A leucine on a helix of the target, a Trm112 family protein from Nitrosopumilus, is the most distinctive residue of this site: the starting nanobody surrounds it with side chains from all three CDRs and the framework. All the structures and binding outcomes here come from computation, not from measurement.

Target sequence: MNKTMIDILACPIDKSFPLELFEIEENNNIVSEGVLFCSKCSRFYPIIEEIPIMLPDELRDKKQEIEFLKNFRDKLPEKIITKANPWHL

Starting nanobody (VHH), 125 residues: QVQLQESGGGLVQAGGSLRLSCAASGRIDRRYIVGWFRQAPGKEREFVAAIVWITDSTKYVDSVKGRFTISRDNSKNTVYLEMNSLKPEDTAVYYCGAELLFLVTGIGSGDWGYWGQGTQVTVSS

In silico complex, binder last:
């Protein structure tokens, strides 16, 4: 994800703007792995292979997203890892 | 810019099988979700199944779980719907739809921006 995308992305659930960006991996101003976080509803949205996966709950994959959180547990704050919506560790 | 073309519809007896194809002629890439919707006469277009291009994550409406399988072939830029154990209630026009992962807001037909022209599936008893 190009970091300038945070200037246009809003929470798909409540339209909150801006979202909080947590970078896990970055190359040349492109976030390859990370999280977008909505402070209003506490939802997290993974960034996987440069793509922000910003889906409404009915389209989200719990199993894949729990695995994402396990893989990056030591790189993300507790408000995401153990407290985020729609699920957490 | 994204153009979608469905094929594989037809007439089949209850309990039968069909495979629908959705060929994309524009660039469908890892930024997209692609899905199938259906519309029976006098009803609204309803969500059937979706696949996230980058992750292969799939979702289904409850009425088709265990009977229908959505898949994709990246080399052919095509999405499939394998329909098994067909029921007369599955009779509808089936539409392929697509949208960007950061623009899709729900499973309603109004939440998606790109559509094919549809393919008819008729299940006789």
């Amino acid at each position: 994800m190009n970091k300038t995308m945070i200037d246009i992305l809003a929470c798909p659930i409540d339209k909150s703007f801006p979202l909080e960006l947590f970078e896990i991996e970055e190359n040349n101003n492109i976030v390859s792995e990370g999280v977008l976080f909505c402070s209003k509803c506490s939802r997290f949205y993974p960034i996987i292979e440069e793509i922000p996966i910003m889906l409404p709950d009915e389209l989200r994959d719990k199993k894949q997203e729990i695995e994402f959180l396990k893989n990056f547990r030591d790189k993300l704050p507790e408000k995401i890892i153990t407290k985020a919506n729609p699920w957490h560790l | 810019q994204v153009q979608l073309q469905e094929s594989g519809g037809g007439l089949v007896q209850a309990g039968g099988s069909l495979r629908l194809s959705c060929a994309a002629s524009g660039r469908i890439d890892r930024r997209y979700i692609v899905g199938w919707f259906r519309q029976a006469p006098g009803k609204e277009r309803e969500f059937v199944a979706a696949i996230v291009w980058i992750t292969d994550s799939t979702k289904y409406v409850d009425s088709v779980k265990g009977r229908f399988t959505i898949s994709r072939d990246n080399s052919k830029n095509t999405v499939y719907l394998e329909m098994n154990s067909l029921k007369p209630e599955d009779t509808a026009v089936y539409y392929c739809g697509a949208e960007l992962l950061f623009l899709v807001t729900g499973i309603g037909s109004g939440d998606w921006g790109y559509w094919g022209q549809g393919t008819q599936v008729t299940v006789s008893s």

Numbering runs sequentially along each chain rather than following an antibody scheme. That leucine is target L59, and the site also takes in the target's loop around I51 and M54, and M5 and L9 near its N-terminus. Every edit is to the binder. Each trial is compared with the working design, the best so far, and its edits are kept only if it scores higher.

Trial 1 is I54L/T105I. In CDR2, I54 rests against target E49 and I51, while T105 in CDR3 only grazes target P12 and P56. The variant scores level with the starting design, which stays in place. L54 keeps both neighbours and adds target I48, and I105 remains peripheral. Binder R30 also gains a salt bridge to target E49, and binder L101 reaches target I53, without a net predicted benefit. Leucine seems a tolerable, similarly sized substitute at 54.

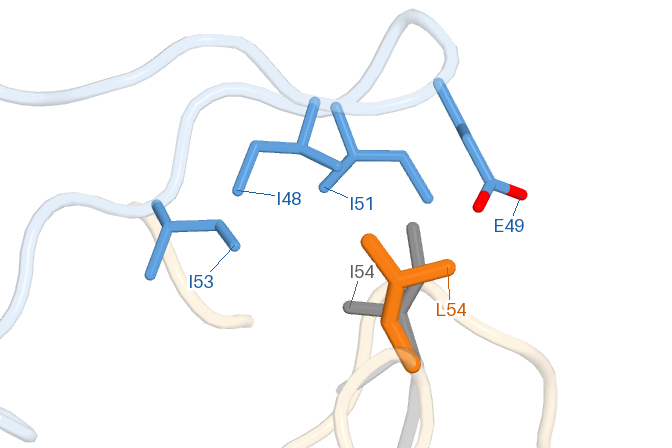
I54L beside target I48, E49, I51 and I53, with the old side chain gray, the new one orange and target residues blue. Each close-up shows one of several predicted models, with close polar atoms joined by dashes; only those that persist from model to model count as bonds in the text.

Trial 2 tries R30L in CDR1, where the arginine hydrogen-bonds to the backbone of target E49 and lies against target I51. The result is a predicted loss. L30 still meets I51, as binder R31 now does too, but leucine has no side-chain donor for the hydrogen bond. Hydrophobic contact alone is apparently not enough here.

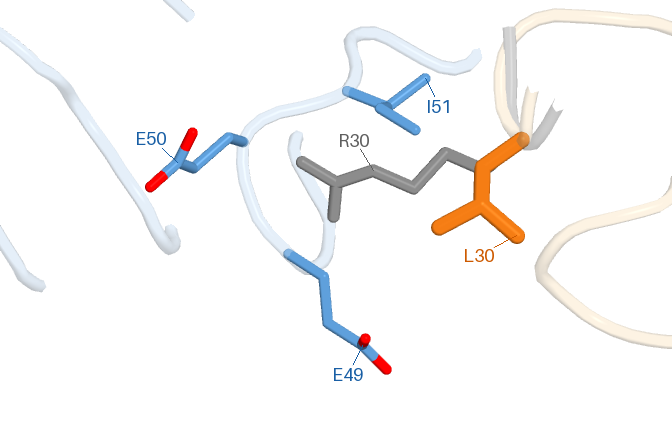
R30L with target E49, E50 and I51.

Trial 3, R30S/T105S, shortens the same arginine and trims the threonine near target P12 and P56. It scores below the working design. S30 hardly reaches target I51 and makes no bond to E49, while S105 just brushes P56. Losing the arginine's contacts is the likelier cause, though the edits are not separated.

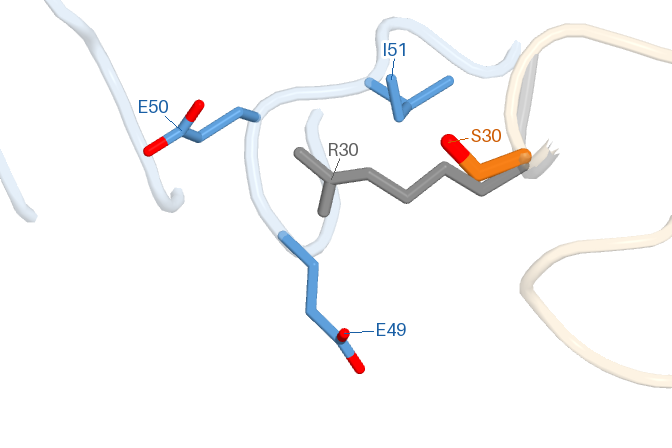
R30S near target E49, E50 and I51.

Trial 4 pairs V52T/G110D. V52 in CDR2 is at the fringe of target L55, and G110 in CDR3 has no lasting contact with the target. This variant is superior by the score and becomes the working design. Neither new residue adds a contact, but CDR3 settles more closely: binder L101 meets target I53, binder F102 meets target P52, and binder T105 meets target P12. An indirect effect on loop shape is plausible, though neither edit can be credited alone.

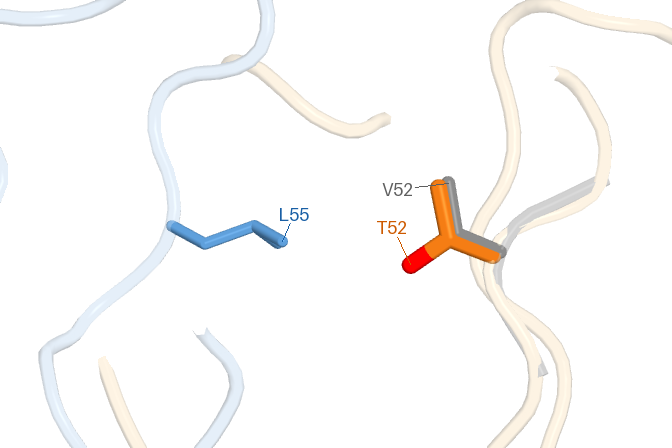
V52T next to target L55.

Trial 5 makes K59D/I107M. Binder K59 in CDR2 lies along target L59 and hydrogen-bonds to the backbone of target R60, while I107 in CDR3 presses on target E58 and L59. A large predicted loss follows, and the model cannot place the binder reliably. Aspartate lacks lysine's reach and donor group and brings negative charge toward target E58 and D61, but the methionine may also contribute.

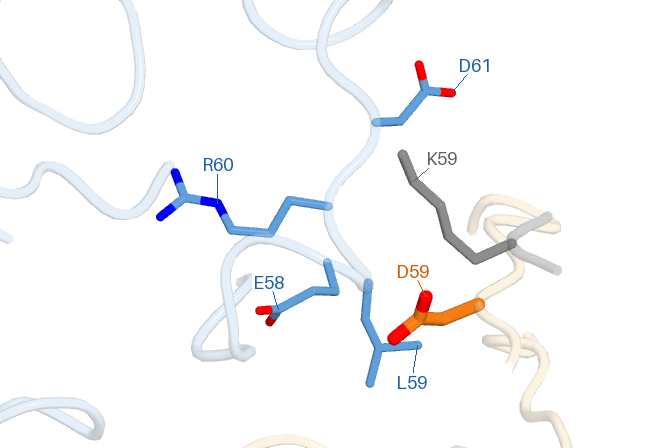
K59D among target E58, L59, R60 and D61.

Trial 6 is I33V/G106Y. I33 in CDR1 sits against target L59, and G106 in CDR3 skims target P56 and L59. The pair scores far below the working design, with no trustworthy binding arrangement. Valine may leave a gap, or tyrosine may crowd a spot that suits glycine.

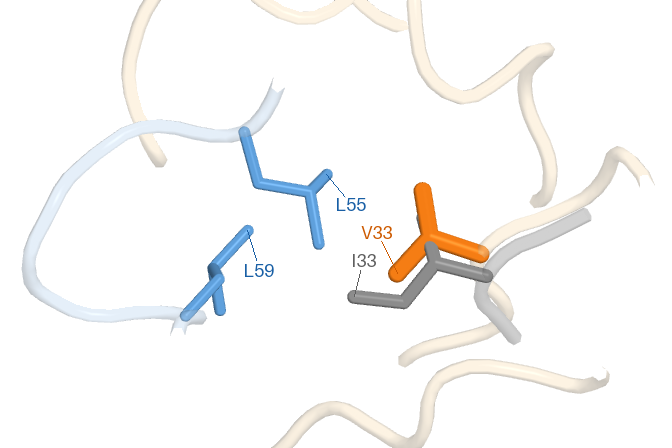
I33V with target L55 and L59.

In trial 7, F102Q/T105I, the CDR3 phenylalanine starts out nestled among target M5, L9, P52 and M54, with T105 against target P12. The variant is far inferior by the score. Q102 retains only a faint touch on M54, and I105 only brushes target P56. Binder V104 picks up target L59, but binder L101 loses target I53 and its backbone hydrogen bond with M54. Since T105I was tolerated alongside I54L, the likely culprit is polar glutamine in a hydrophobic patch.

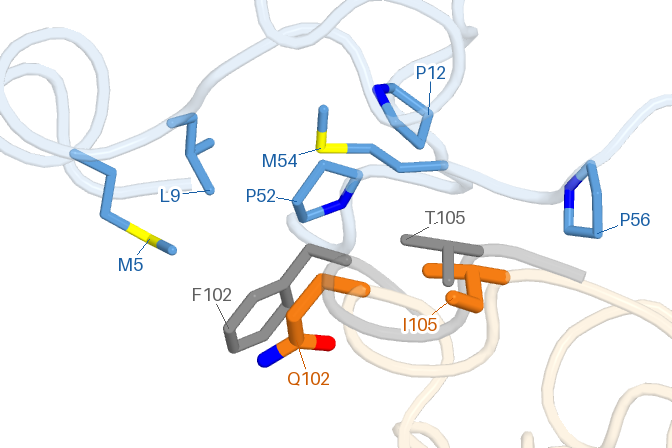
F102Q/T105I with target M5, L9, P12, P52, M54 and P56.

Trial 8 combines R30K/A50D. In the working design, R30 makes both a salt bridge and a backbone hydrogen bond to target E49, and A50 in CDR2 is just within reach of target L59. The predicted loss is large, and the binder's placement becomes uncertain. Lysine keeps the charge but not arginine's hydrogen-bonding geometry, and aspartate puts a charge beside a hydrophobic leucine. Either could be responsible.

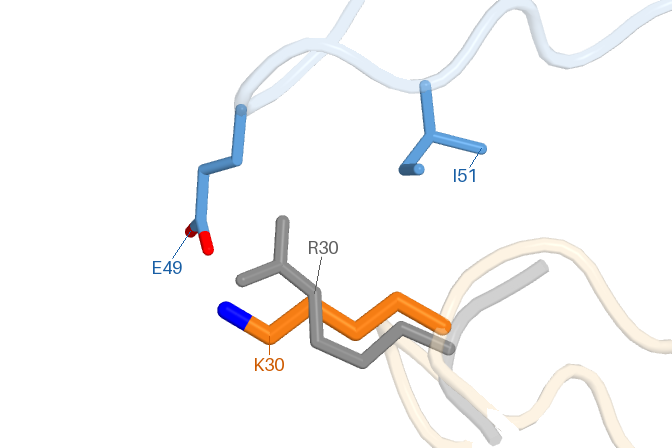
R30K near target E49 and I51, with the variant laid onto the earlier design's pose.

Trial 9, F102G/I107V, edits the ring that covers target M5, L9, P52 and M54 and the isoleucine on target E58 and L59. It falls far below the working design in score. G102 scarcely touches P52 and M54, and V107 has no stable contact. The backbone bond from binder L101 to M54 goes, as does binder T105's contact with target P12. CDR3 has probably lost too much hydrophobic bulk to stay seated.

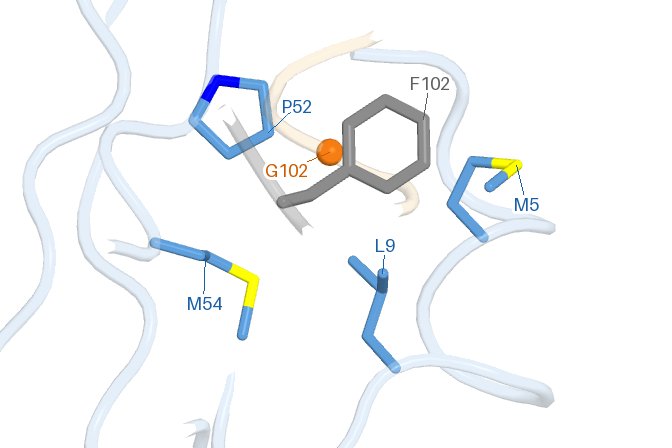
F102G with target M5, L9, P52 and M54.

Trial 10 tests R30S/F102W, replacing the partner of target E49 and that same phenylalanine. By the score, it is inferior. W102 keeps target M5, L9, P52 and M54, whereas S30 loses E49 and only grazes target I51. Binder T105 also leaves target P12. The loss resembles the earlier one with R30S, so tryptophan may be tolerated, but nothing shows that it helps.

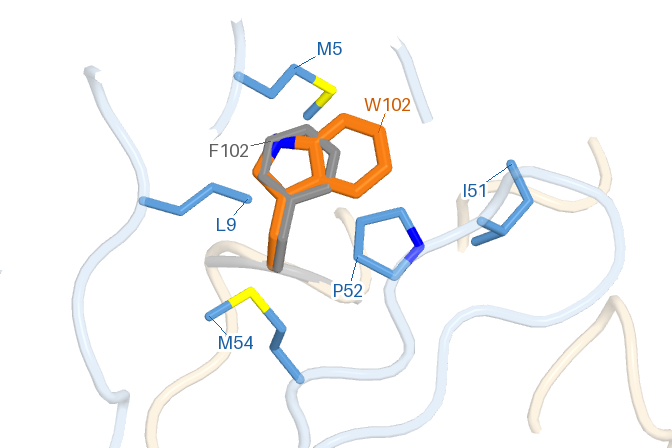
F102W among target M5, L9, I51, P52 and M54.

Trial 11 makes the single edit I107T, at the residue lying on target E58 and L59. It produces a large predicted loss. T107 still touches both, and binder V104 gains L59, yet binder L101 loses target I53 and its backbone bond to target M54, and binder F102 loses target M5. Isoleucine may brace the whole CDR3 loop in a way that a smaller, more polar residue cannot.

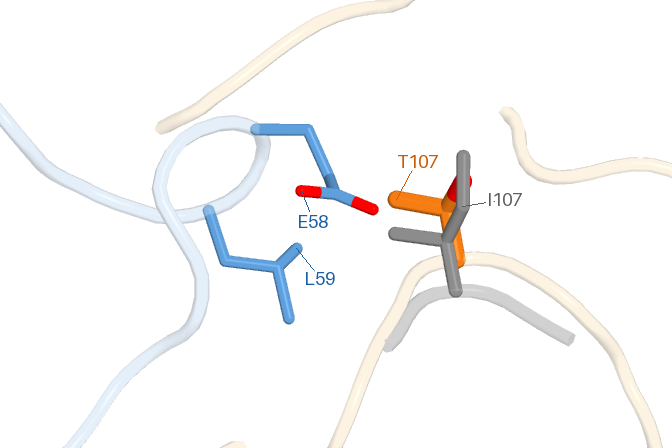
I107T against target E58 and L59.

Trial 12 is I54V, at a position that now rests on target I51 and I53. This scores below the working design. V54 touches target E49 and I51 but not I53, and the CDR3 contacts gained in trial 4 disappear. Valine is probably a little too short for this spot.

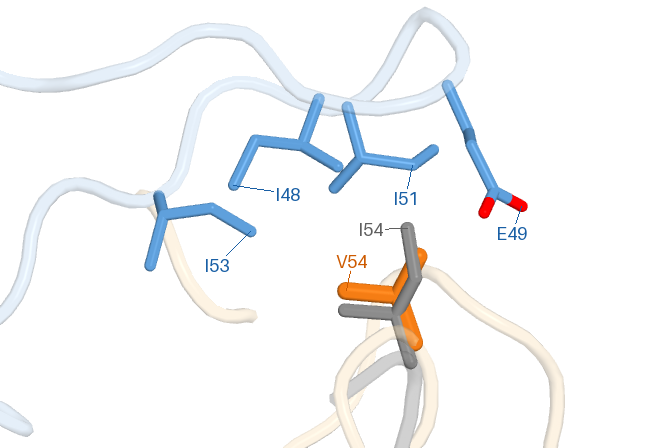
I54V with target I48, E49, I51 and I53.

Trial 13 tries W53L in CDR2, where the tryptophan has no persistent contact with the target. It brings a predicted gain, and L53 is carried forward. The leucine makes no steady contact either, and binder F102 actually loses target P52, so the contacts do not explain the result.

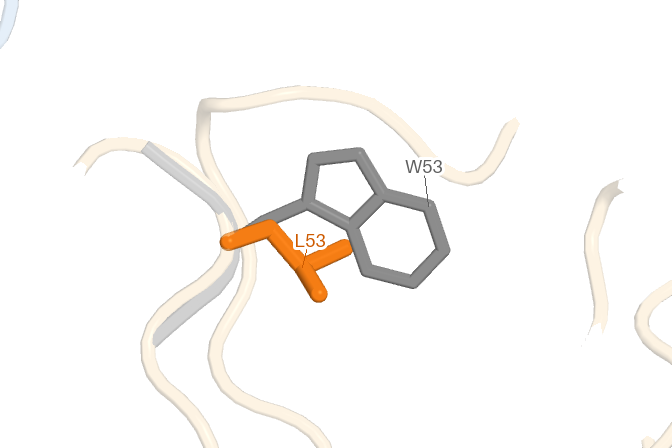
W53L, with no target residue close enough to be drawn.

Trial 14 is A50I/I107G. A50 lies at the edge of target L59, and I107 covers target E58 and L59. The variant is much inferior by the score. I50 now presses on L59, and G107 makes a backbone hydrogen bond to E58. Binder I33 shifts from L59 to target L55, binder V104 gains target L55 and P56, and binder I54 loses target I53. The new contacts apparently cannot replace isoleucine at 107, although crowding by I50 is also possible.

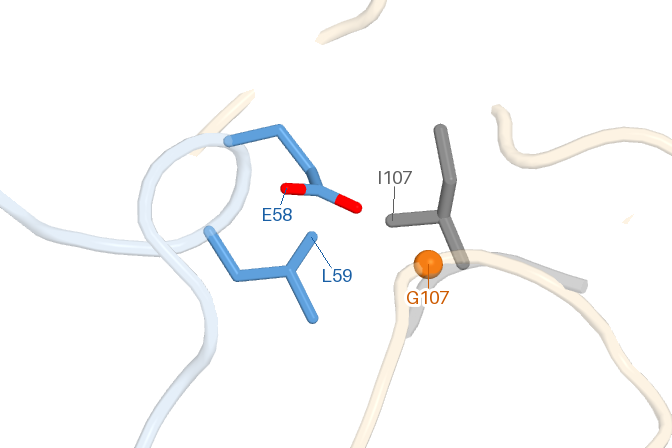
I107G beside target E58 and L59.

Trial 15 introduces I33M/T55D. I33 touches target L59, and T55 in CDR2 hydrogen-bonds to target Q64 through both backbone and side chain. The score drops far below that of the working design, and no dependable pose emerges. Aspartate lacks threonine's hydroxyl, and methionine is longer and more flexible than isoleucine, but their effects cannot be told apart.

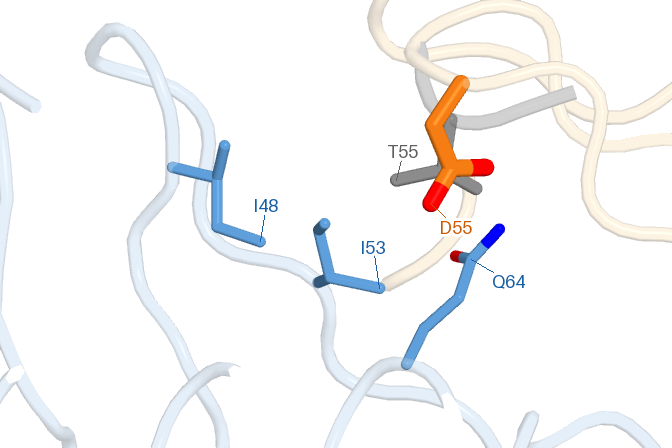
T55D near target I48, I53 and Q64, with the variant laid onto the earlier design's pose.

Trial 16, I54Y, returns to the isoleucine on target I51 and I53. The outcome is a large predicted loss. Y54 keeps I53 but loses I51, and binder F102 regaining target P52 does not compensate. With leucine tolerated and valine inferior, this position seems to want a medium-sized aliphatic side chain.

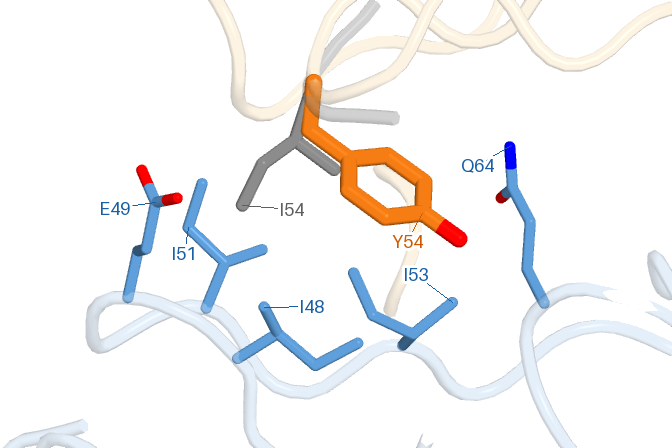
I54Y with target I48, E49, I51, I53 and Q64.

Trial 17 makes R31M in CDR1, where the arginine leans on target I51. It scores far below the working design, and the prediction no longer settles on a convincing complex. Methionine could supply similar packing, so arginine's charge or hydrogen bonding may matter near this acidic loop, though its observed contact in the model does not establish that.

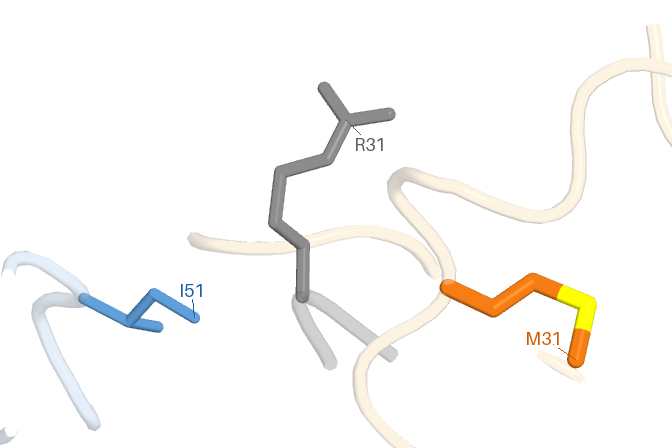
R31M near target I51, with the variant laid onto the earlier design's pose.

Trial 18 is T52V/L103G. T52 only just meets target L55, and L103 in CDR3 makes no regular contact. The pair is superior by the score, and both edits are kept, restoring the original valine at 52. V52 stays marginal and G103 stays out of contact, but binder F102 regains target P52. Glycine may let the neighbouring ring seat better, though the edits are not tested apart.

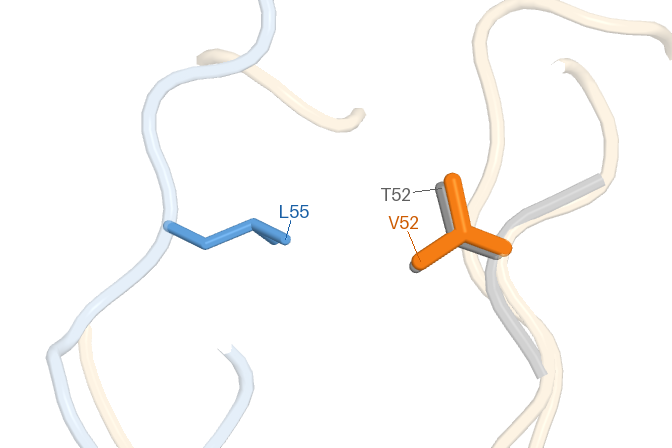
T52V beside target L55.

The best design overall is the one from trial 18, which differs from the start by W53L/L103G/G110D. It scores far above the starting nanobody, and its interface is predicted with confidence.

Final sequence: QVQLQESGGGLVQAGGSLRLSCAASGRIDRRYIVGWFRQAPGKEREFVAAIVLITDSTKYVDSVKGRFTISRDNSKNTVYLEMNSLKPEDTAVYYCGAELLFGVTGIGSDDWGYWGQGTQVTVSS

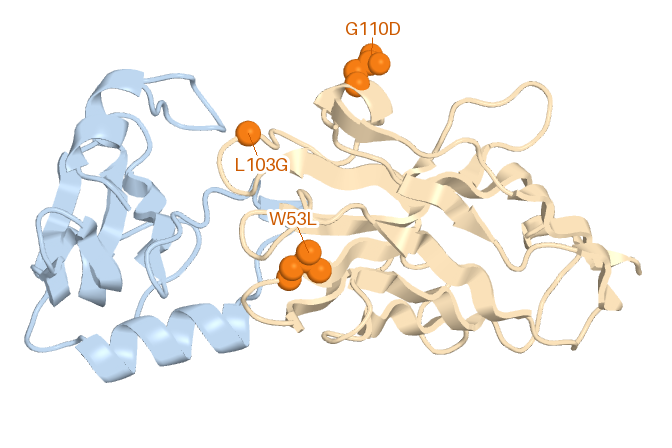
The whole final complex, with the target pale blue, the binder pale orange and the side chains that differ from the start as orange spheres.

For this target, the predictions favor hydrophobic packing bordered by well-placed polar groups. Target L59 is enclosed by binder I33, F47, K59 and I107, with the clearest evidence for keeping isoleucine at 107. The patch formed by target M5, L9, P52 and M54 suits an aromatic residue at binder 102, supported by binder L101 and its backbone bond to M54. Target I48, I51 and I53 suit isoleucine, or probably leucine, at binder 54. Around the edge, the predictions favor binder R30 at target E49 and binder R31 beside target I51. The best design also keeps hydrogen bonds from binder T55, S57 and K59 to target Q64, D61 and R60 respectively, although none is tested alone.

Avoid small or polar residues at binder 102 and 107, a shorter or aromatic one at 54, and giving up either CDR1 arginine. Treat aspartate at binder 50, 55 or 59 with caution, since each appears only in a pair with a large predicted loss. The predicted gains all come from edits at positions with little or no direct contact, so the favored approach is to preserve the contacting side chains and vary the loop residues around them.